Side-chain preferences of a minibinder against a plant protein kinase

The target is a non-specific serine/threonine protein kinase from Magnoliopsida.

Target sequence: MGCWHSSLSSKDPTSDHRHVHTHKPPRFSNGTTAAAPAVSDGGVPAFSEFSLAELKTATNNFSSEFIVSESGEKAPNVVYKGRLQNRRWIAVKKFTKLAWPDPKQFADEAWGVGKLRHKRVANLIGYCCDGDERLLVAEYMPNDTLAKHLFHWENQTLEWAMRLRVALYIAEALNYCSCEGRPLYHDLNAYRVLFDENGDPRLSCFGLMKNSRDGKSYSTNLAYTPPEYLRNGKFSILFFPCICC

Starting minibinder sequence: LGYSNKVYTEAEIEENRRNFEELHERLFGGYDPDAMSAEALARGRLVAAQFRALMRELFDAHVEWQLERRRARQ

All structures and all changes in binding described here are computational predictions, and none has been checked by experiment.

(1) Mutating leucine 58 to glutamine, in the binder's second helix, is predicted to be severely damaging. In the starting design, Leu58 lies against target Leu146, Leu150, Arg163 and Val166, and its backbone forms a hydrogen bond with that arginine. The variant cannot be placed reliably on the target, probably because this largely hydrophobic patch offers a polar amide little in return for the water it loses.

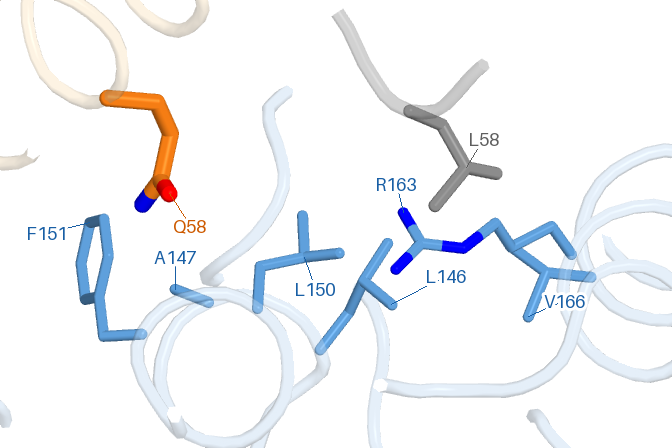
Leucine 58 to glutamine, overlaid on the earlier pose, with the old side chain in gray, the new one in orange and target residues, including Leu146, Leu150, Arg163 and Val166, in blue. Throughout, dashed lines are the polar contacts of just the one model drawn; the discussion ignores those that don't recur across predictions.

(2) Changing serine 4 to asparagine, in the binder's N-terminal loop, is predicted to be tolerated, without clear gain. Both residues make a backbone-to-backbone hydrogen bond with target Thr157, which may explain why the exchange matters little. The binder shifts, and its Tyr3 trades target His152 for Trp153. The starting design remains the current lead.

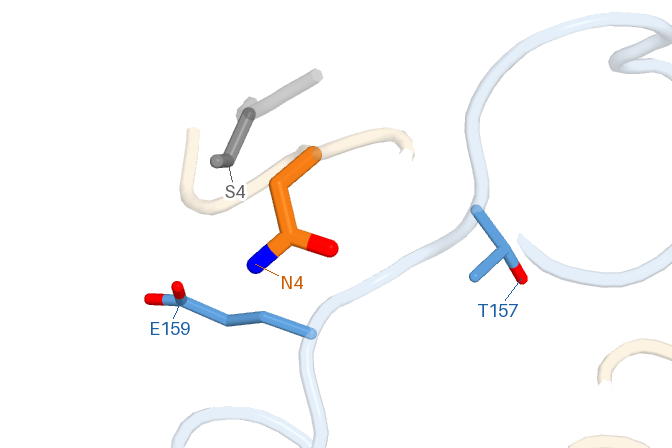
Serine 4 to asparagine, beside target Thr157 and Glu159.

(3) The variant carrying phenylalanine 59 to glutamate, in the second helix, is expected to be a much weaker binder. The original ring rests on target Trp160, Arg163, Leu164 and Ala167, whereas glutamate yields no dependable model of the complex. Despite the nearby arginine, this surface appears too nonpolar for a carboxylate.

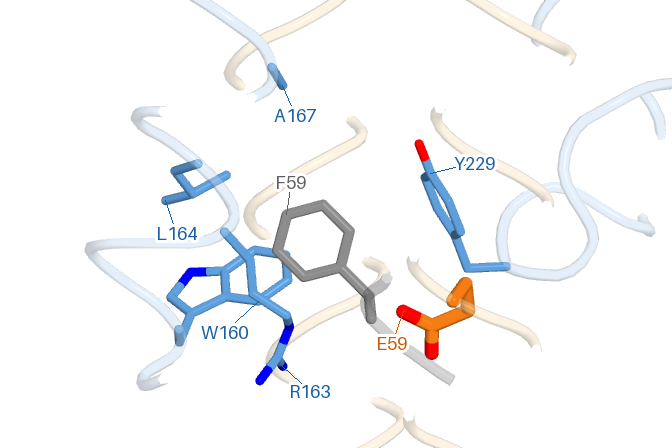
Phenylalanine 59 to glutamate, with target Trp160, Arg163, Leu164 and Ala167.

(4) Mutating arginine 69 to glutamine, late in the second helix, is predicted to be advantageous. Arginine only grazes target Asn155, while glutamine forms a hydrogen bond to the backbone of target Glu154. The shorter, neutral side chain seems better matched to this loop, although binder Tyr3 loses contact with target His152 and Leu158, and binder Ala48 with target Phe235. This variant becomes the current lead.

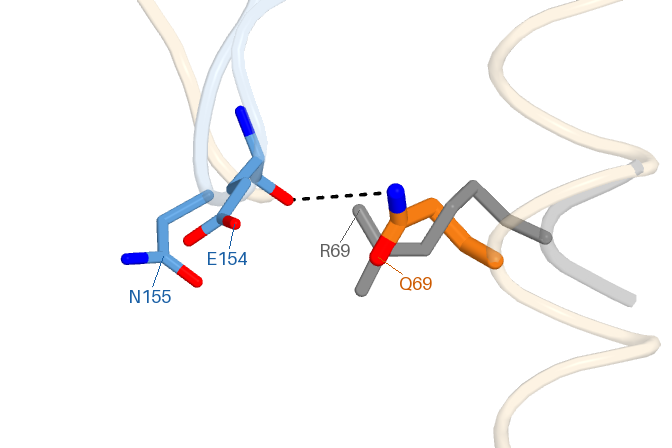
Arginine 69 to glutamine, near target Glu154 and Asn155.

(5) Changing serine 4 to histidine in the binder's N-terminal loop is expected to give a far weaker binder than the current lead. Serine pairs through its backbone with target Thr157, but with histidine the binding arrangement becomes uncertain. Since asparagine is tolerated here, the bulkier ring may be hard to accommodate where the two backbones meet.

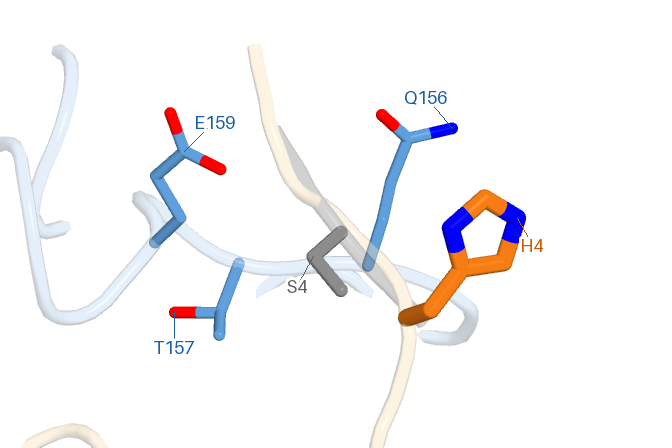
Serine 4 to histidine, overlaid on the earlier pose, with target Gln156, Thr157 and Glu159.

(6) In the binder's first helix, phenylalanine 28 to lysine is predicted to be highly damaging. Phenylalanine makes only glancing contact with target Leu238, and lysine finds no consistent partner. The binder moves, and its Arg52 leaves target Tyr229. These small changes do not explain so large an effect, though the ring might help to support the binder's own fold.

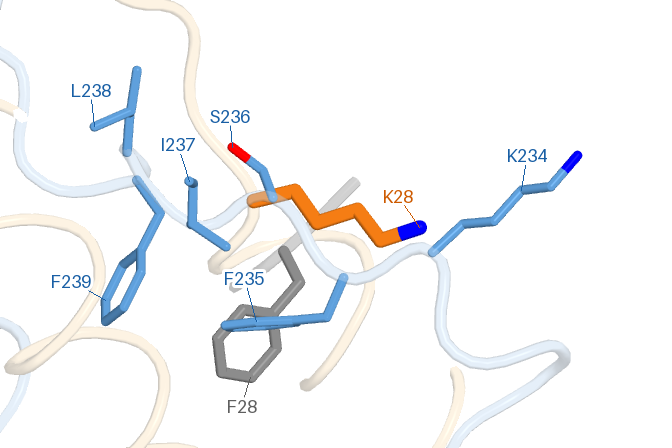
Phenylalanine 28 to lysine, alongside the target segment from Lys234 to Phe239.

(7) With phenylalanine 51 to valine, in the second helix, the design is expected to be a much stronger binder. Phenylalanine contacts target Ala167, Ile170, Ala171, Leu174 and Leu188, of which valine retains only Ala171. As the binder resettles, its Tyr3 meets target Leu158, its Arg26 meets target Leu168, and its Asn16 backbone bonds to target Trp160. Meanwhile, binder Arg43 and Gln50 part from target Leu184 and Leu188, respectively. The large ring, for all its contacts, may hold the helices away from a better overall fit. Val51 joins Gln69 in the current lead.

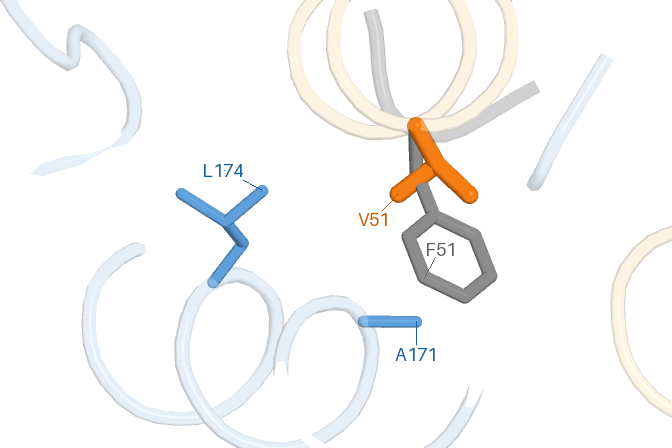
Phenylalanine 51 to valine, with the earlier binder overlaid on the new pose, near target Ala171 and Leu174.

(8) Mutating arginine 43 to leucine, also in the second helix, is predicted to be neutral. Arginine lies against target Pro183, leucine reaches both that proline and target Leu184, and a shift returns binder Gln50 to target Leu188. The added nonpolar contact brings no evident benefit, so the current lead keeps arginine.

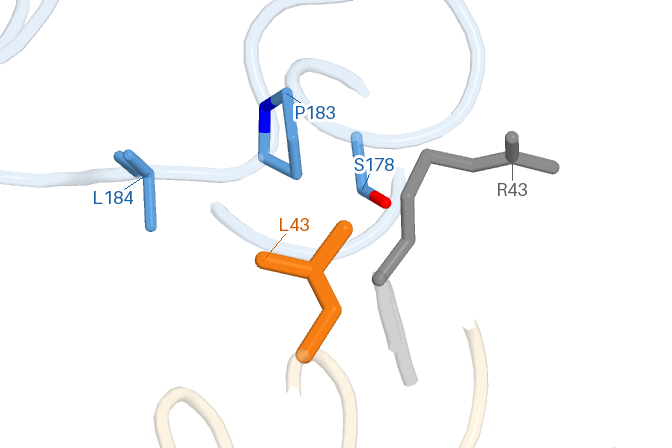
Arginine 43 to leucine, with target Ser178, Pro183 and Leu184.

(9) Changing histidine 62 to tyrosine in the second helix is predicted to be strongly damaging. Histidine sits against target Trp160 and Arg163, and tyrosine keeps both while adding target Thr157. In the altered pose, binder Phe20 gains target Leu164 and binder Tyr3 loses target Trp153. The contacts alone do not account for the result, but the longer ring may displace the binder unfavorably.

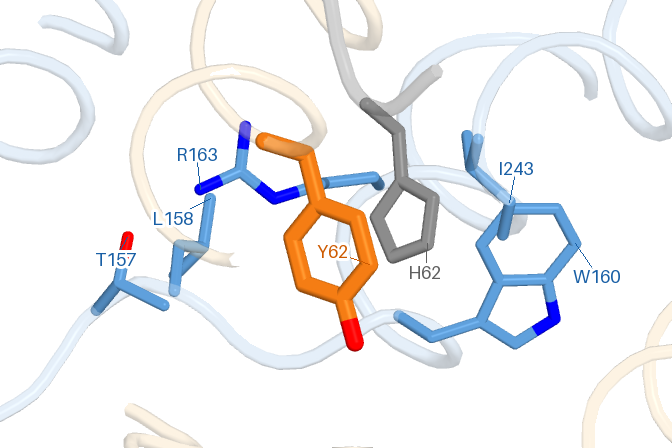
Histidine 62 to tyrosine, among target Thr157, Leu158, Trp160 and Arg163.

(10) The variant with tryptophan 65 to threonine, a turn further along that helix, is expected to be a far weaker binder. The indole covers Gln156 and Thr157 in a target loop, and without it no reliable bound arrangement emerges. Threonine is probably too small to replace this broad surface, and it is also less favorable in a helix.

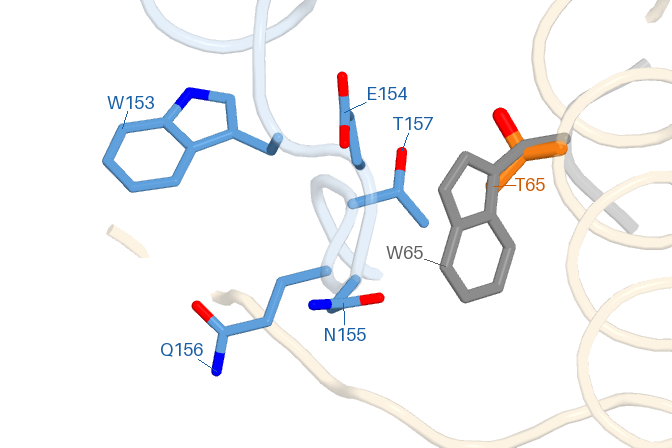
Tryptophan 65 to threonine, overlaid on the earlier pose, beside the target loop from Trp153 to Thr157.

(11) Mutating glutamine 50 to glutamate, in the second helix, is predicted to be very damaging. Glutamine forms a hydrogen bond to the backbone of target Tyr185, whereas glutamate merely brushes target Tyr185, Asp187 and Leu188. The binder shifts, separating its Phe20, Arg26 and Val47 from target Trp160, Leu168 and Leu174, respectively. Because the side chains are similar in size, the likely causes are the loss of the amide's hydrogen-bond donor and repulsion from target Asp187.

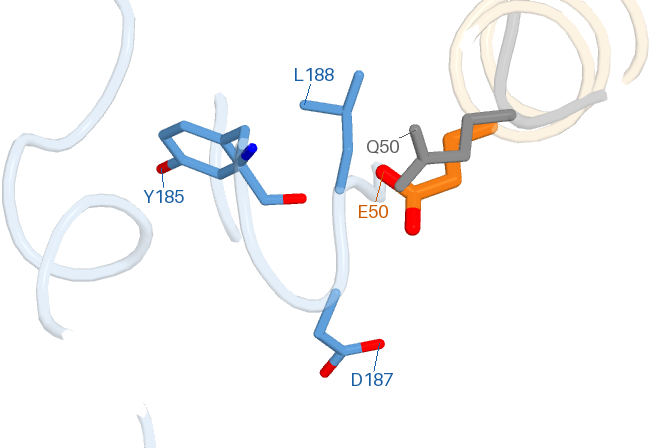
Glutamine 50 to glutamate, with the earlier binder overlaid on the new pose, near target Tyr185, Asp187 and Leu188.

(12) Changing asparagine 19 to glutamate, in the first helix, is expected to give a stronger binder. Asparagine scarcely reaches target Trp160 and Leu164, while glutamate forms a hydrogen bond with the former and rests against the latter. Its extra methylene plausibly brings the carboxylate within range of the indole NH. With the accompanying shift, binder Phe20 gains target Arg163 and Leu164, and binder Glu57 bonds to the backbone of target Ala190. In exchange, binder Asn16 loses its bond to target Trp160, and binder Leu23 and Arg26 give up some packing. Glu19 is carried into the current lead.

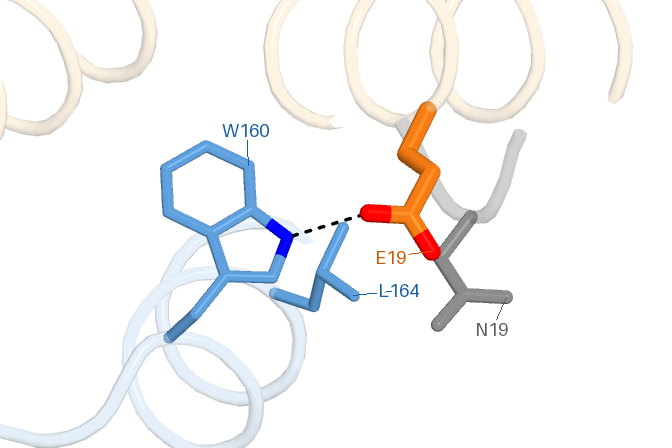
Asparagine 19 to glutamate, with target Trp160 and Leu164.

(13) In the N-terminal loop, tyrosine 3 to glutamine is predicted to be tolerated, leaving binding about the same. Tyrosine forms a hydrogen bond with target His149 and lies against it and target Trp153, Gln156 and Thr157. In a shifted pose, glutamine preserves that bond and the Gln156 contact, and adds a bond to the backbone of target Leu158, perhaps offsetting the lost aromatic packing. The current lead retains tyrosine.

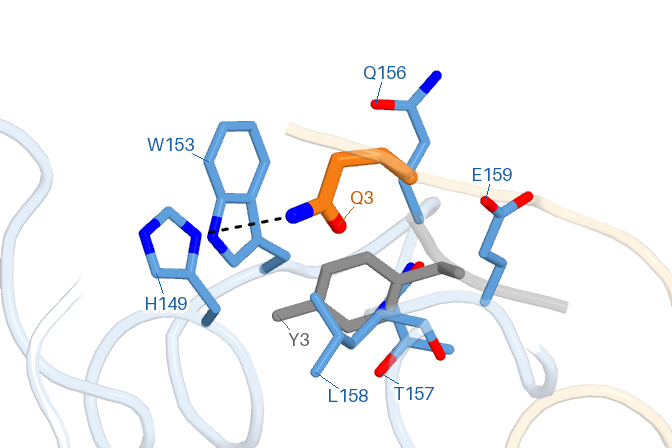
Tyrosine 3 to glutamine, among target His149, Trp153, Gln156, Thr157 and Leu158.

(14) Serine 4 to asparagine, now made in the loop of the current lead, is again predicted to be neutral and is not adopted. The backbone bond to target Thr157 persists, serine's contact with target Glu159 disappears, and binder Trp65 gains a hydrogen bond to the backbone of target Gln156. Either small polar residue appears compatible with the backbone pairing.

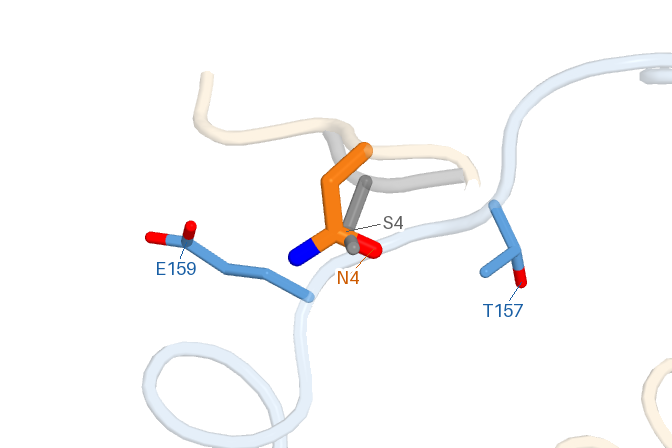
Serine 4 to asparagine, with the earlier binder overlaid on the new pose, beside target Thr157 and Glu159.

(15) Mutating leucine 1 to valine, at the binder's N terminus, is predicted to be tolerated but no better. Leucine contacts target His149 and Phe195, and valine keeps both and adds target Gly199 as the pose adjusts. The two branched hydrophobic side chains seem to serve equally well, and the current lead is unchanged.

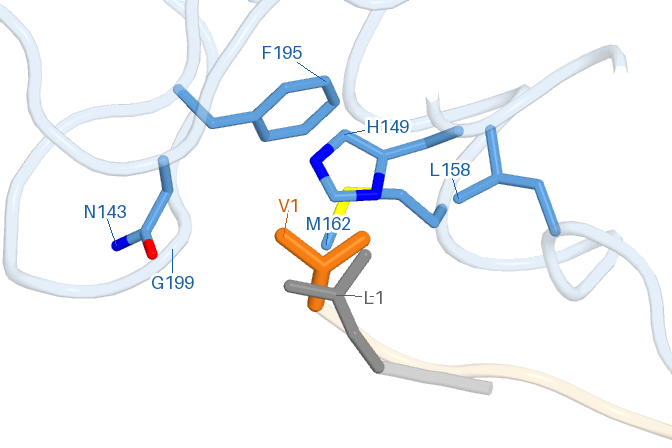
Leucine 1 to valine, near target His149, Phe195 and Gly199.

The best design in the series combines asparagine 19 to glutamate, phenylalanine 51 to valine and arginine 69 to glutamine. It is expected to be a much stronger binder than the starting design, and its interface is modelled with confidence.

Final sequence: LGYSNKVYTEAEIEENRREFEELHERLFGGYDPDAMSAEALARGRLVAAQVRALMRELFDAHVEWQLEQRRARQ

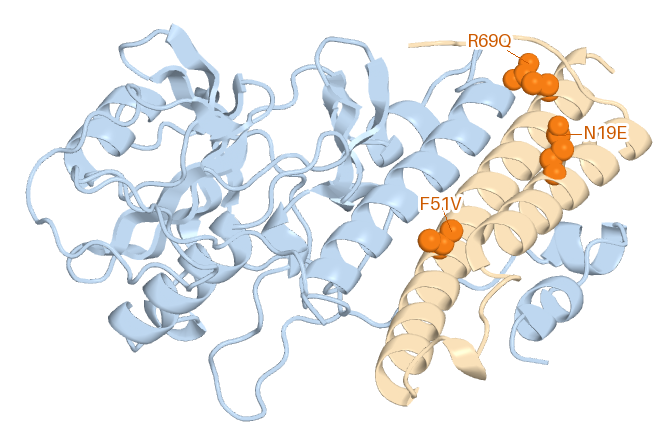
The whole final complex, with the target in pale blue, the binder in pale orange and the side chains that differ from the start as orange spheres.

For this target, the predictions favor an interface carried largely by the binder's second helix. Hydrophobic Leu58 and Phe59 of the binder cover the target helices around Leu150 and Trp160, binder His62 lies against target Trp160 and Arg163, and the broad ring of binder Trp65 covers the adjoining loop. At binder position 51, compact valine is much preferred to phenylalanine. Around this core, the favored polar side chains are those able to reach a hydrogen-bond partner: glutamine at binder positions 50 and 69 for the target backbone, and glutamate at position 19 for target Trp160.

The binder's N-terminal loop pairs with the target backbone and is predicted to accept valine at position 1, glutamine at 3 or asparagine at 4, while helical position 43 accepts arginine or leucine. The predictions argue against a polar amide at binder position 58, negative charge at 50 or 59, histidine at 4, tyrosine at 62, threonine at 65 and lysine at 28. Added contact alone does not reliably improve predicted binding, so each side chain is best judged together with its effect on how the whole binder sits.